User: The target is a TIGR02281 family clan AA aspartic protease from Novosphingobium.

Target sequence: MIERDRPRLARGLRQTGYLGMLAAGLLLVGQLAYTAERSDAALELHRRPALSVSGGETIVPMASDGHFWVTAEVNGRELDFLIDTGATFTGIGRDAAEKLGIQPDPQQAPLELETANGVITATMGKIEALRFGNIEVRGLPVAVPQDTADDTQVIGMNLLSQLASWRVEGEKLVLVPKR

Starting minibinder: SKEEIFRRYLERFRRARSFREMQRVFEDAKRELSPEDYRELARRLVRELARIVKERIDPAFRVQIFVTTIDGRKTLVLKAITPEYILTFTLVID

A model of the two together, with the target as the first chain:
Amino acid sequence: MIERDRPRLARGLRQTGYLGMLAAGLLLVGQLAYTAERSDAALELHRRPALSVSGGETIVPMASDGHFWVTAEVNGRELDFLIDTGATFTGIGRDAAEKLGIQPDPQQAPLELETANGVITATMGKIEALRFGNIEVRGLPVAVPQDTADDTQVIGMNLLSQLASWRVEGEKLVLVPKR
Amino acid sequence: SKEEIFRRYLERFRRARSFREMQRVFEDAKRELSPEDYRELARRLVRELARIVKERIDPAFRVQIFVTTIDGRKTLVLKAITPEYILTFTLVID
Repeated sequence: MIERDRPRLARGLRQTGYLGMLAAGLLLVGQLAYTAERSDAALELHRRPALSVSGGETIVPMASDGHFWVTAEVNGRELDFLIDTGATFTGIGRDAAEKLGIQPDPQQAPLELETANGVITATMGKIEALRFGNIEVRGLPVAVPQDTADDTQVIGMNLLSQLASWRVEGEKLVLVPKR
Repeated sequence: SKEEIFRRYLERFRRARSFREMQRVFEDAKRELSPEDYRELARRLVRELARIVKERIDPAFRVQIFVTTIDGRKTLVLKAITPEYILTFTLVID
């Protein structure tokens, strides 16, 4: 029955127009990666549920890749972050930092910082404002990797520790800001 | 001359019309270069893949690129991210 699907098809047509082009291109590349499975390369498409705000809490559903992702506004621009409890500091890539006007002191000695991906060498900058859900953090120290090949945006413990609480309940990350 | 060699691989990669041709660039580089040079080139090739995906599919893609260990093997990861999807490309580079 098509009638019950019309409102979803109309919204789905706008999203399917966008997603249709993504899916067509990705399916072509994905089919080739699947047939070349012996090549040490793989391509996977994962769905990412939207976060929600309920009862003073930001709730981030786990993506199908097993990780928690948020889209945050950083100094007026949107960036996608992996939540990484193994990272001491929140990090952004050098290209993103430059575009955001975050300039670590070039005379500052690089620091070795632990992340879920091992130890990186970075210098520290500062995010003026970071927002997602009902969470806002201002003046947040941010690590900017020296290696330009490491282009990862991660939210680390220096942000999470500023919350009133954070916890994983099943496949949801629940974040509670301080007042 | 190292940068000239890298430019030749990058140009082959940009001209590739299939993923198999792109894979062949990685495979040739792994065979022909030192492990250290291969890892450096592989990172550049993955950045090119990210650019190609944004140009050919959707400029709104957000991209993260990093190295991690999966099943004891050093693996280069590209994640291309929209609000509703995450495309994950992995390449073993050890």

Expert: All structures and binding outcomes here are computational predictions, and none comes from an assay.

User: What does Q23H/K30L do in the binder's second helix?

Expert: Predicted binding is about the same, so the start remains the working design. Q23 only grazes the target, while K30 forms a salt bridge with target D40. Neither replacement keeps a steady contact, and the pose shifts, so that bridge appears dispensable here.

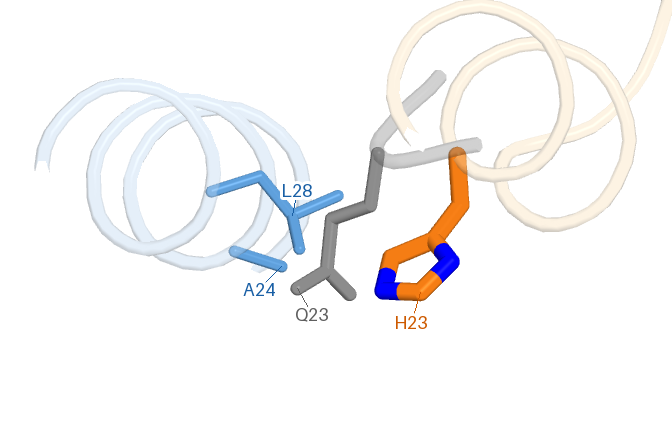
Q23H near target A24 and L28, with the old binder overlaid on the new pose (old side chain gray, new orange, target residues blue). The close-ups each come from a single predicted structure, whose polar contacts are dashed; the text follows the consensus of the predictions, so the two can differ.

User: And T88V/L91M, in the third strand?

Expert: The pair is predicted to diminish binding and is dropped. V88 keeps the backbone pairing with target E44, but position 91 moves from target D40 to A41. The pose shifts, gaining one salt bridge while losing another and some hydrogen bonds. Either edit could be responsible.

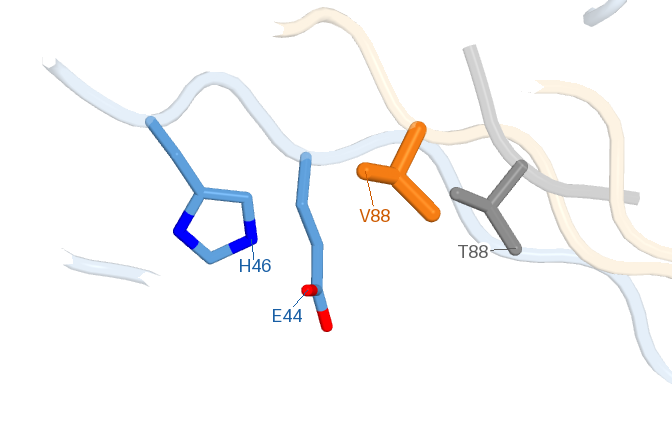
T88V beside target E44 and H46.

User: What about I81V/V92I, in the second and third strands?

Expert: Binding is predicted to hold steady, and neither edit is kept. The shorter V81 still rests against target W69 and D80, and I92 still pairs with the backbone of target D40. These conservative swaps preserve their local contacts.

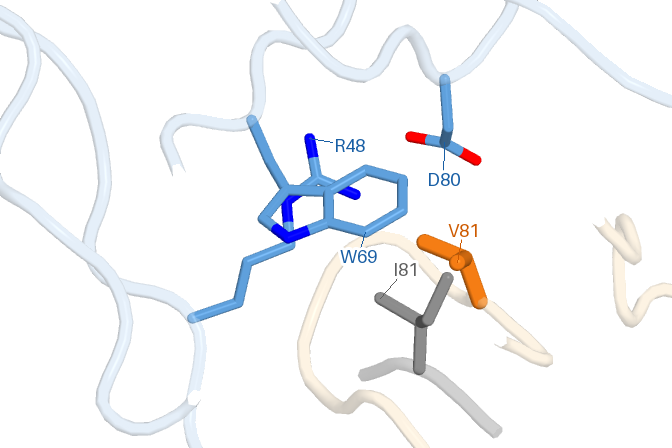
I81V with target R48, W69 and D80.

User: How does F19W fare in the second helix?

Expert: It makes no real difference to predicted binding and is set aside. F19 lies against target L32, whereas the larger tryptophan meets G30, A41, A42 and L43. Touching more residues brings no evident advantage.

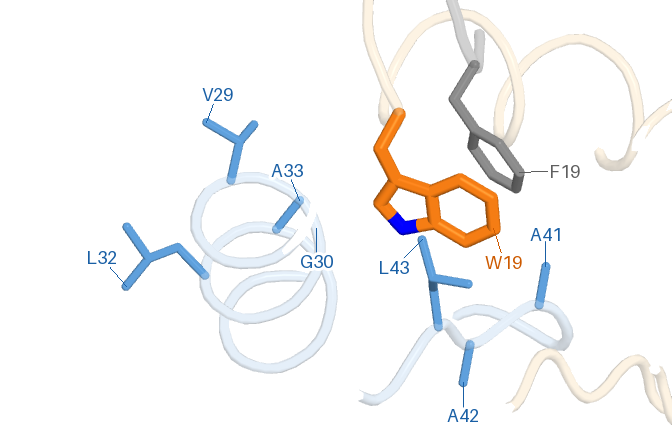
F19W among target G30, L32, A41, A42 and L43.

User: What happens with I86E, in the third strand?

Expert: It is predicted to bind far worse and is discarded. I86 pairs with the backbone of target H46 and nestles against R48 and W69. With glutamate, no reliable pose emerges. A charge probably suits this spot poorly, even beside arginine, because it replaces nonpolar cover for the tryptophan ring.

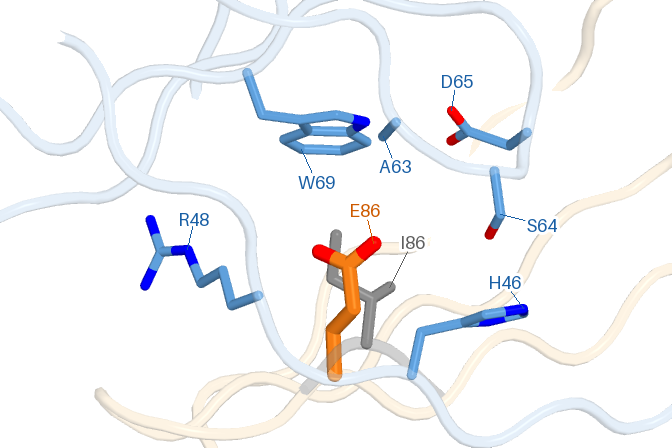
I86E near target H46, R48, D65 and W69.

User: And F89N, along the same strand?

Expert: This is predicted to diminish binding sharply, so F89 stays. Its ring covers target A41 and L43, and the asparagine variant cannot be placed with confidence. A small polar amide is probably a poor match for that hydrophobic patch.

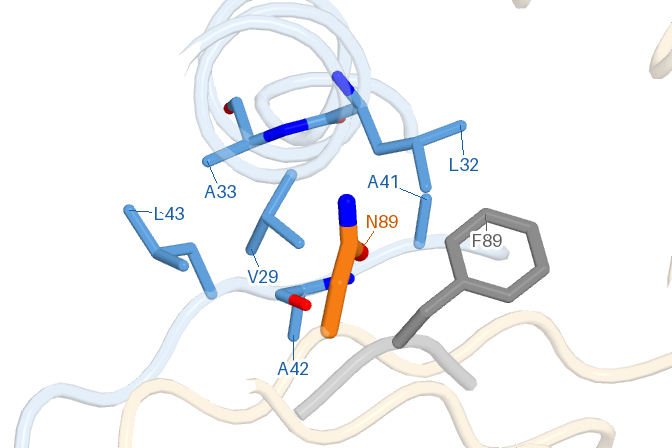
F89N near target L32, A41, A42 and L43.

User: What does T82P do at the end of the second strand?

Expert: The variant is predicted to bind worse and is not kept. The backbone of T82 hydrogen-bonds to target R48, which proline only brushes, although binder I81 gains contact with that arginine. Proline's rigid ring may prevent the geometry the bond needs.

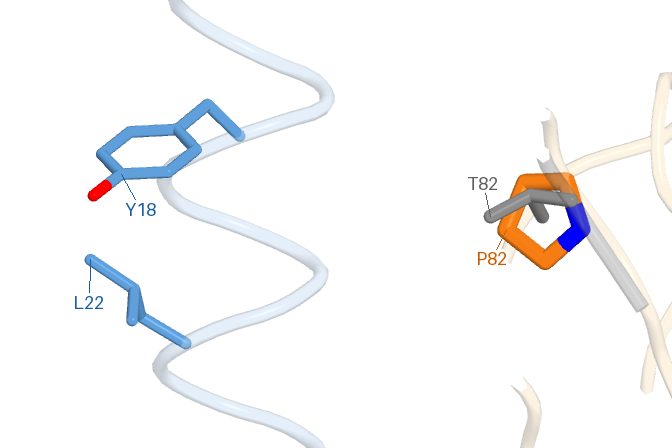
T82P with target Y18 and L22.

User: And T82N at that position?

Expert: It is predicted to boost binding greatly and becomes the working design. N82 retains the backbone hydrogen bond to target R48, and binder I81 gains contact with R48, while a few contacts elsewhere disappear. Proline brings the same I81 contact, so the contacts alone do not explain the gain. Asparagine may suit the adjoining turn better.

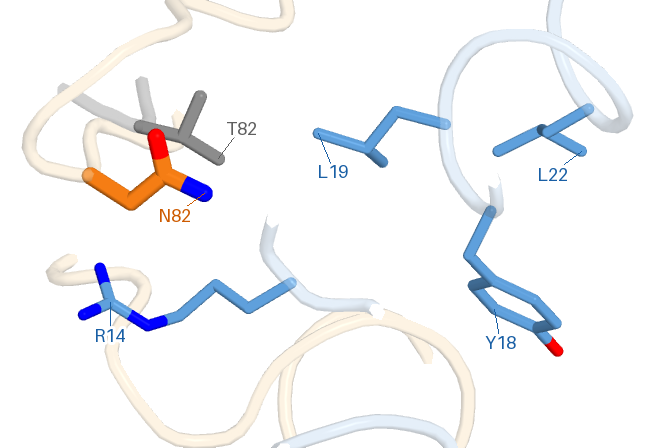
T82N with target R14, Y18, L19 and L22.

User: What about E84Q, where the third strand begins?

Expert: Predicted binding hardly moves, so the working design keeps E84. Both residues pair with target R48 through the backbone, which suggests the negative charge contributes little.

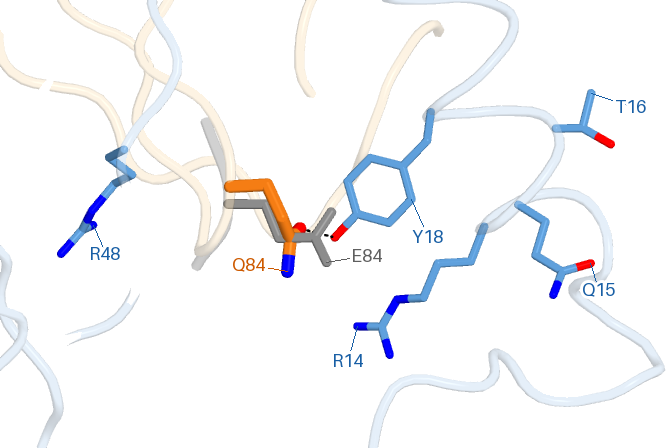
E84Q near target R14, Y18 and R48.

User: How does I81V/D94N, in the second strand and at the C-terminus, turn out?

Expert: It is predicted to bind worse and is dropped. V81 retains target R48, W69 and D80, and position 94 has no steady contact either way. Yet the pose shifts: binder R62 loses its salt bridges to target E78 and D80, and binder Q64 its hydrogen bond to the D80 backbone. I81V is tolerated in round 3, but with a different partner edit and background, so the cause stays open.

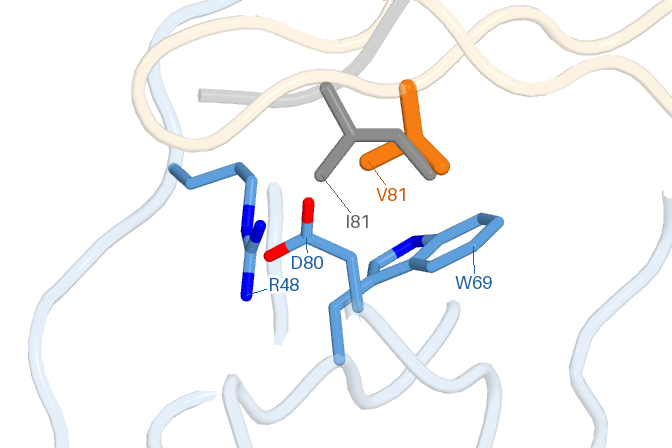
I81V against target R48, W69 and D80.

User: What does K79L do in the second strand?

Expert: It is predicted to diminish binding substantially, so K79 stays. Lysine lies along target W69. Leucine touches W69 and D65, but the pose shifts and the same polar contacts from binder R62 and Q64 vanish. Lysine probably fits because it offers both a hydrocarbon stem for the ring and a positive tip near acidic D65.

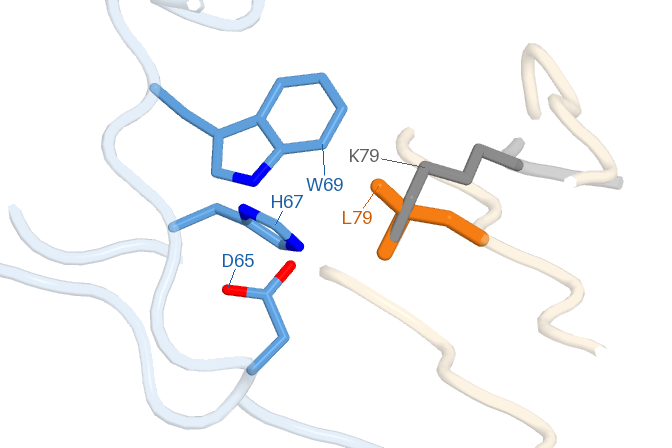
K79L beside target D65, H67 and W69.

User: And V63P/V67S, in the first strand?

Expert: Together they are predicted to boost binding, and both join T82N in the working design. Position 63 only skims target D151 before and after, while position 67 loses its faint contact with target N117. Elsewhere, binder R43 now rests against target A149 and hydrogen-bonds to its backbone. The benefit may be indirect, and neither edit can be credited alone.

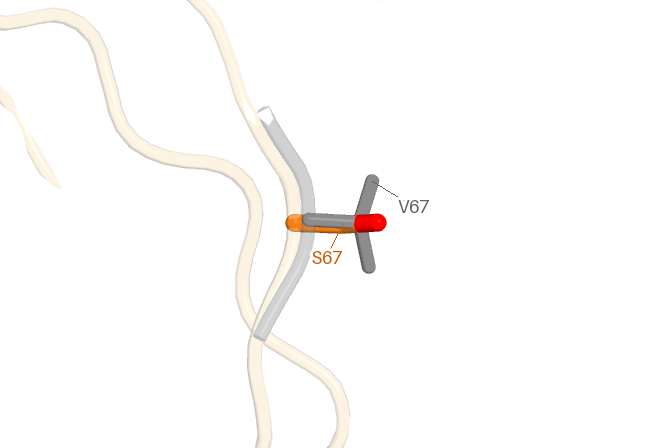
V67S, with no target residue close enough to be drawn.

User: What about P83V/I86V, in the turn and third strand?

Expert: This variant is predicted to bind much worse and is discarded. Position 83 still just grazes target R48, and V86 keeps the contacts of I86. Binder E84 gains a salt bridge with target R47, while binder R43 loses its hydrogen bond. That hardly explains so large a drop; a looser turn or thinner cover of target W69 might contribute.

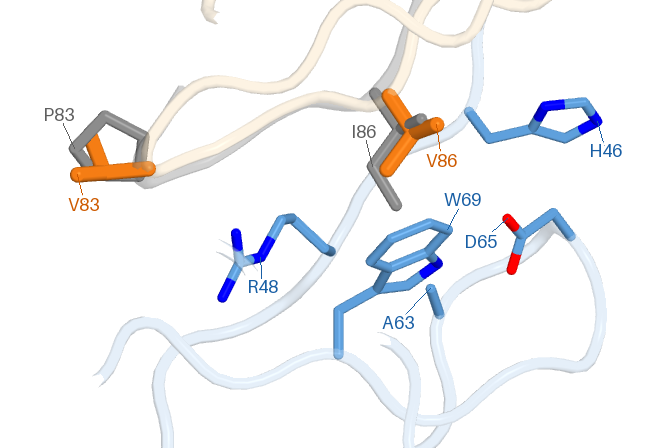
P83V/I86V with target H46, R48 and W69.

User: How does Q64R fare in the first strand?

Expert: It is predicted to diminish binding markedly, so Q64 stays. Glutamine hydrogen-bonds to the backbone of target D80 and touches T152, while arginine keeps only T152. Binder R43 also loses target A149, and binder R62 its bridge to target E78. The longer, charged side chain probably cannot reproduce the amide's fit.

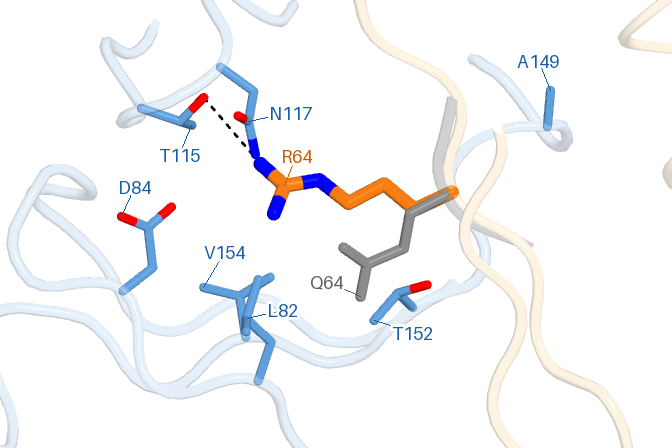
Q64R near target N117, A149 and T152, with the old binder overlaid on the new pose.

User: And R56H, in the third helix?

Expert: Binding is predicted to be essentially unchanged, and the edit is not adopted. Neither residue makes steady contact with the target, which fits that result.

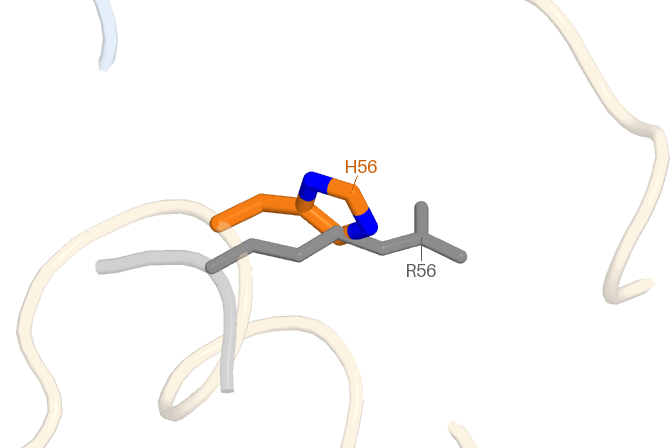
R56H, with no target residue near enough to show.

User: What does I65M/L91Y do in the first and third strands?

Expert: The pair is predicted to bind worse and is dropped. M65 preserves the backbone pairing with target D151, but Y91 touches only target A41, where leucine also meets D40. Binder R73 gains a salt bridge to D40, while binder Q23, R43 and K79 lose polar contacts. Both rounds replacing L91 fare worse, though neither isolates it.

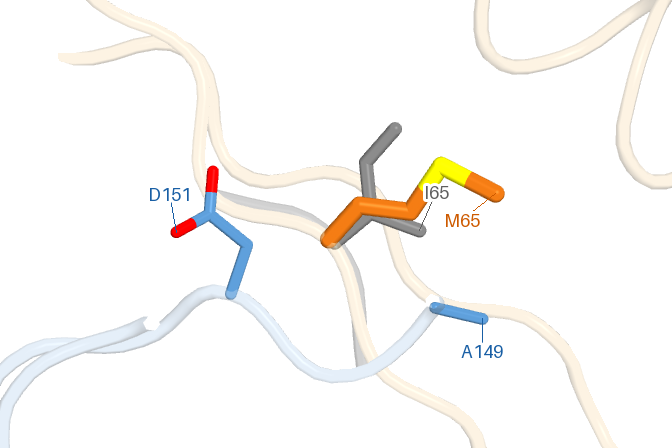
I65M beside target A149 and D151.

User: What about R43Y/Y85L, in the third helix and third strand?

Expert: Predicted binding stays level, so the working design stands. Y43 still touches target A149 but lacks arginine's hydrogen bond, and L85 keeps target L45 while adding R47. Either that bond matters little or the edits offset each other.

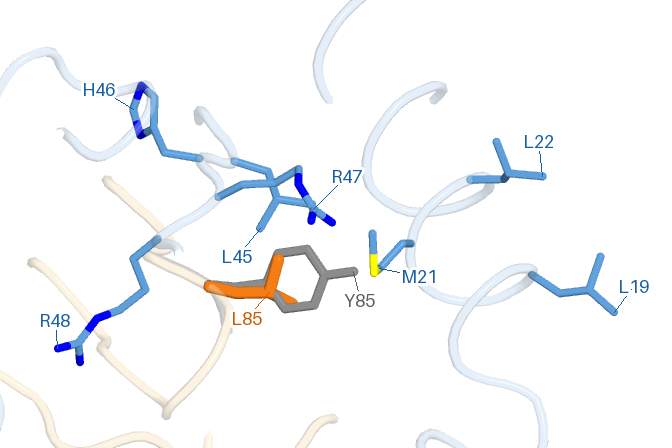
Y85L near target L22, L45 and R47.

User: And F19M/D58L, in the second helix and the loop before the first strand?

Expert: These are predicted to diminish binding severely and are not kept. In the working design, F19 covers target A41, A42 and L43, while D58 has no steady contact. The variant yields no trustworthy pose. Losing the aromatic ring or disturbing the loop could each be responsible.

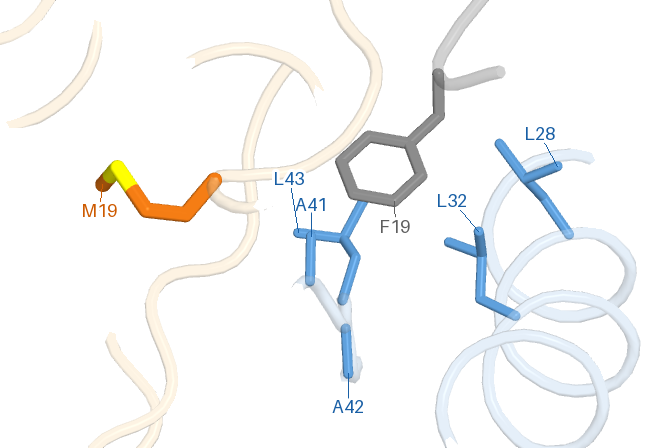
F19M near target A41, A42 and L43, with the variant overlaid on the earlier design's pose.

User: Which design is best overall?

Expert: The one carrying V63P/V67S/T82N, which is predicted to bind far better than the start, with a confidently modelled interface.

Final sequence: SKEEIFRRYLERFRRARSFREMQRVFEDAKRELSPEDYRELARRLVRELARIVKERIDPAFRPQIFSTTIDGRKTLVLKAINPEYILTFTLVID

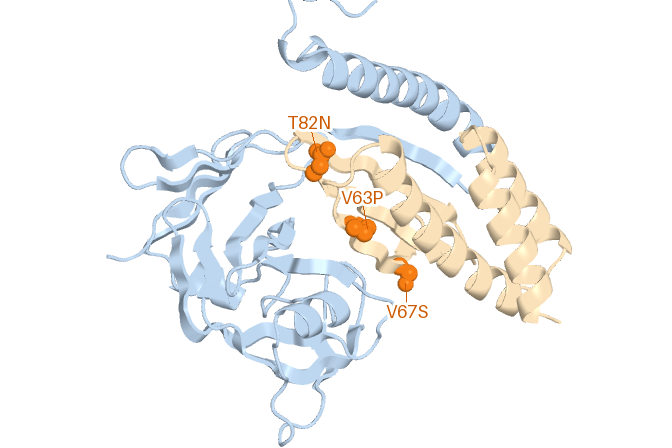
The final complex, with the target pale blue, the binder pale orange and side chains that differ from the start as orange spheres.

User: What does this target want from a binder?

Expert: The predictions favor a strand, binder residues 84 to 92, paired backbone to backbone with target D40 through R48. It carries hydrophobic side chains, notably I86 against target R48 and W69, and F89 over target A41 and L43. Binder F19 covers that second patch too, and tryptophan is tolerated in its place in the starting design.

Around this core, they favor asparagine at binder position 82, lysine at 79 beside target D65 and W69, and glutamine at 64 for the backbone of target D80. Binder R62 bridges to target E78 and D80, and P63 and S67 are supported as a pair.

The edits to avoid, by these predictions, are a charge at 86, a small polar residue at 89, proline at 82, leucine at 79 and arginine at 64. Larger residues at 91 and the pairs P83V/I86V, F19M/D58L and I81V/D94N also warrant caution, though their individual effects remain unresolved.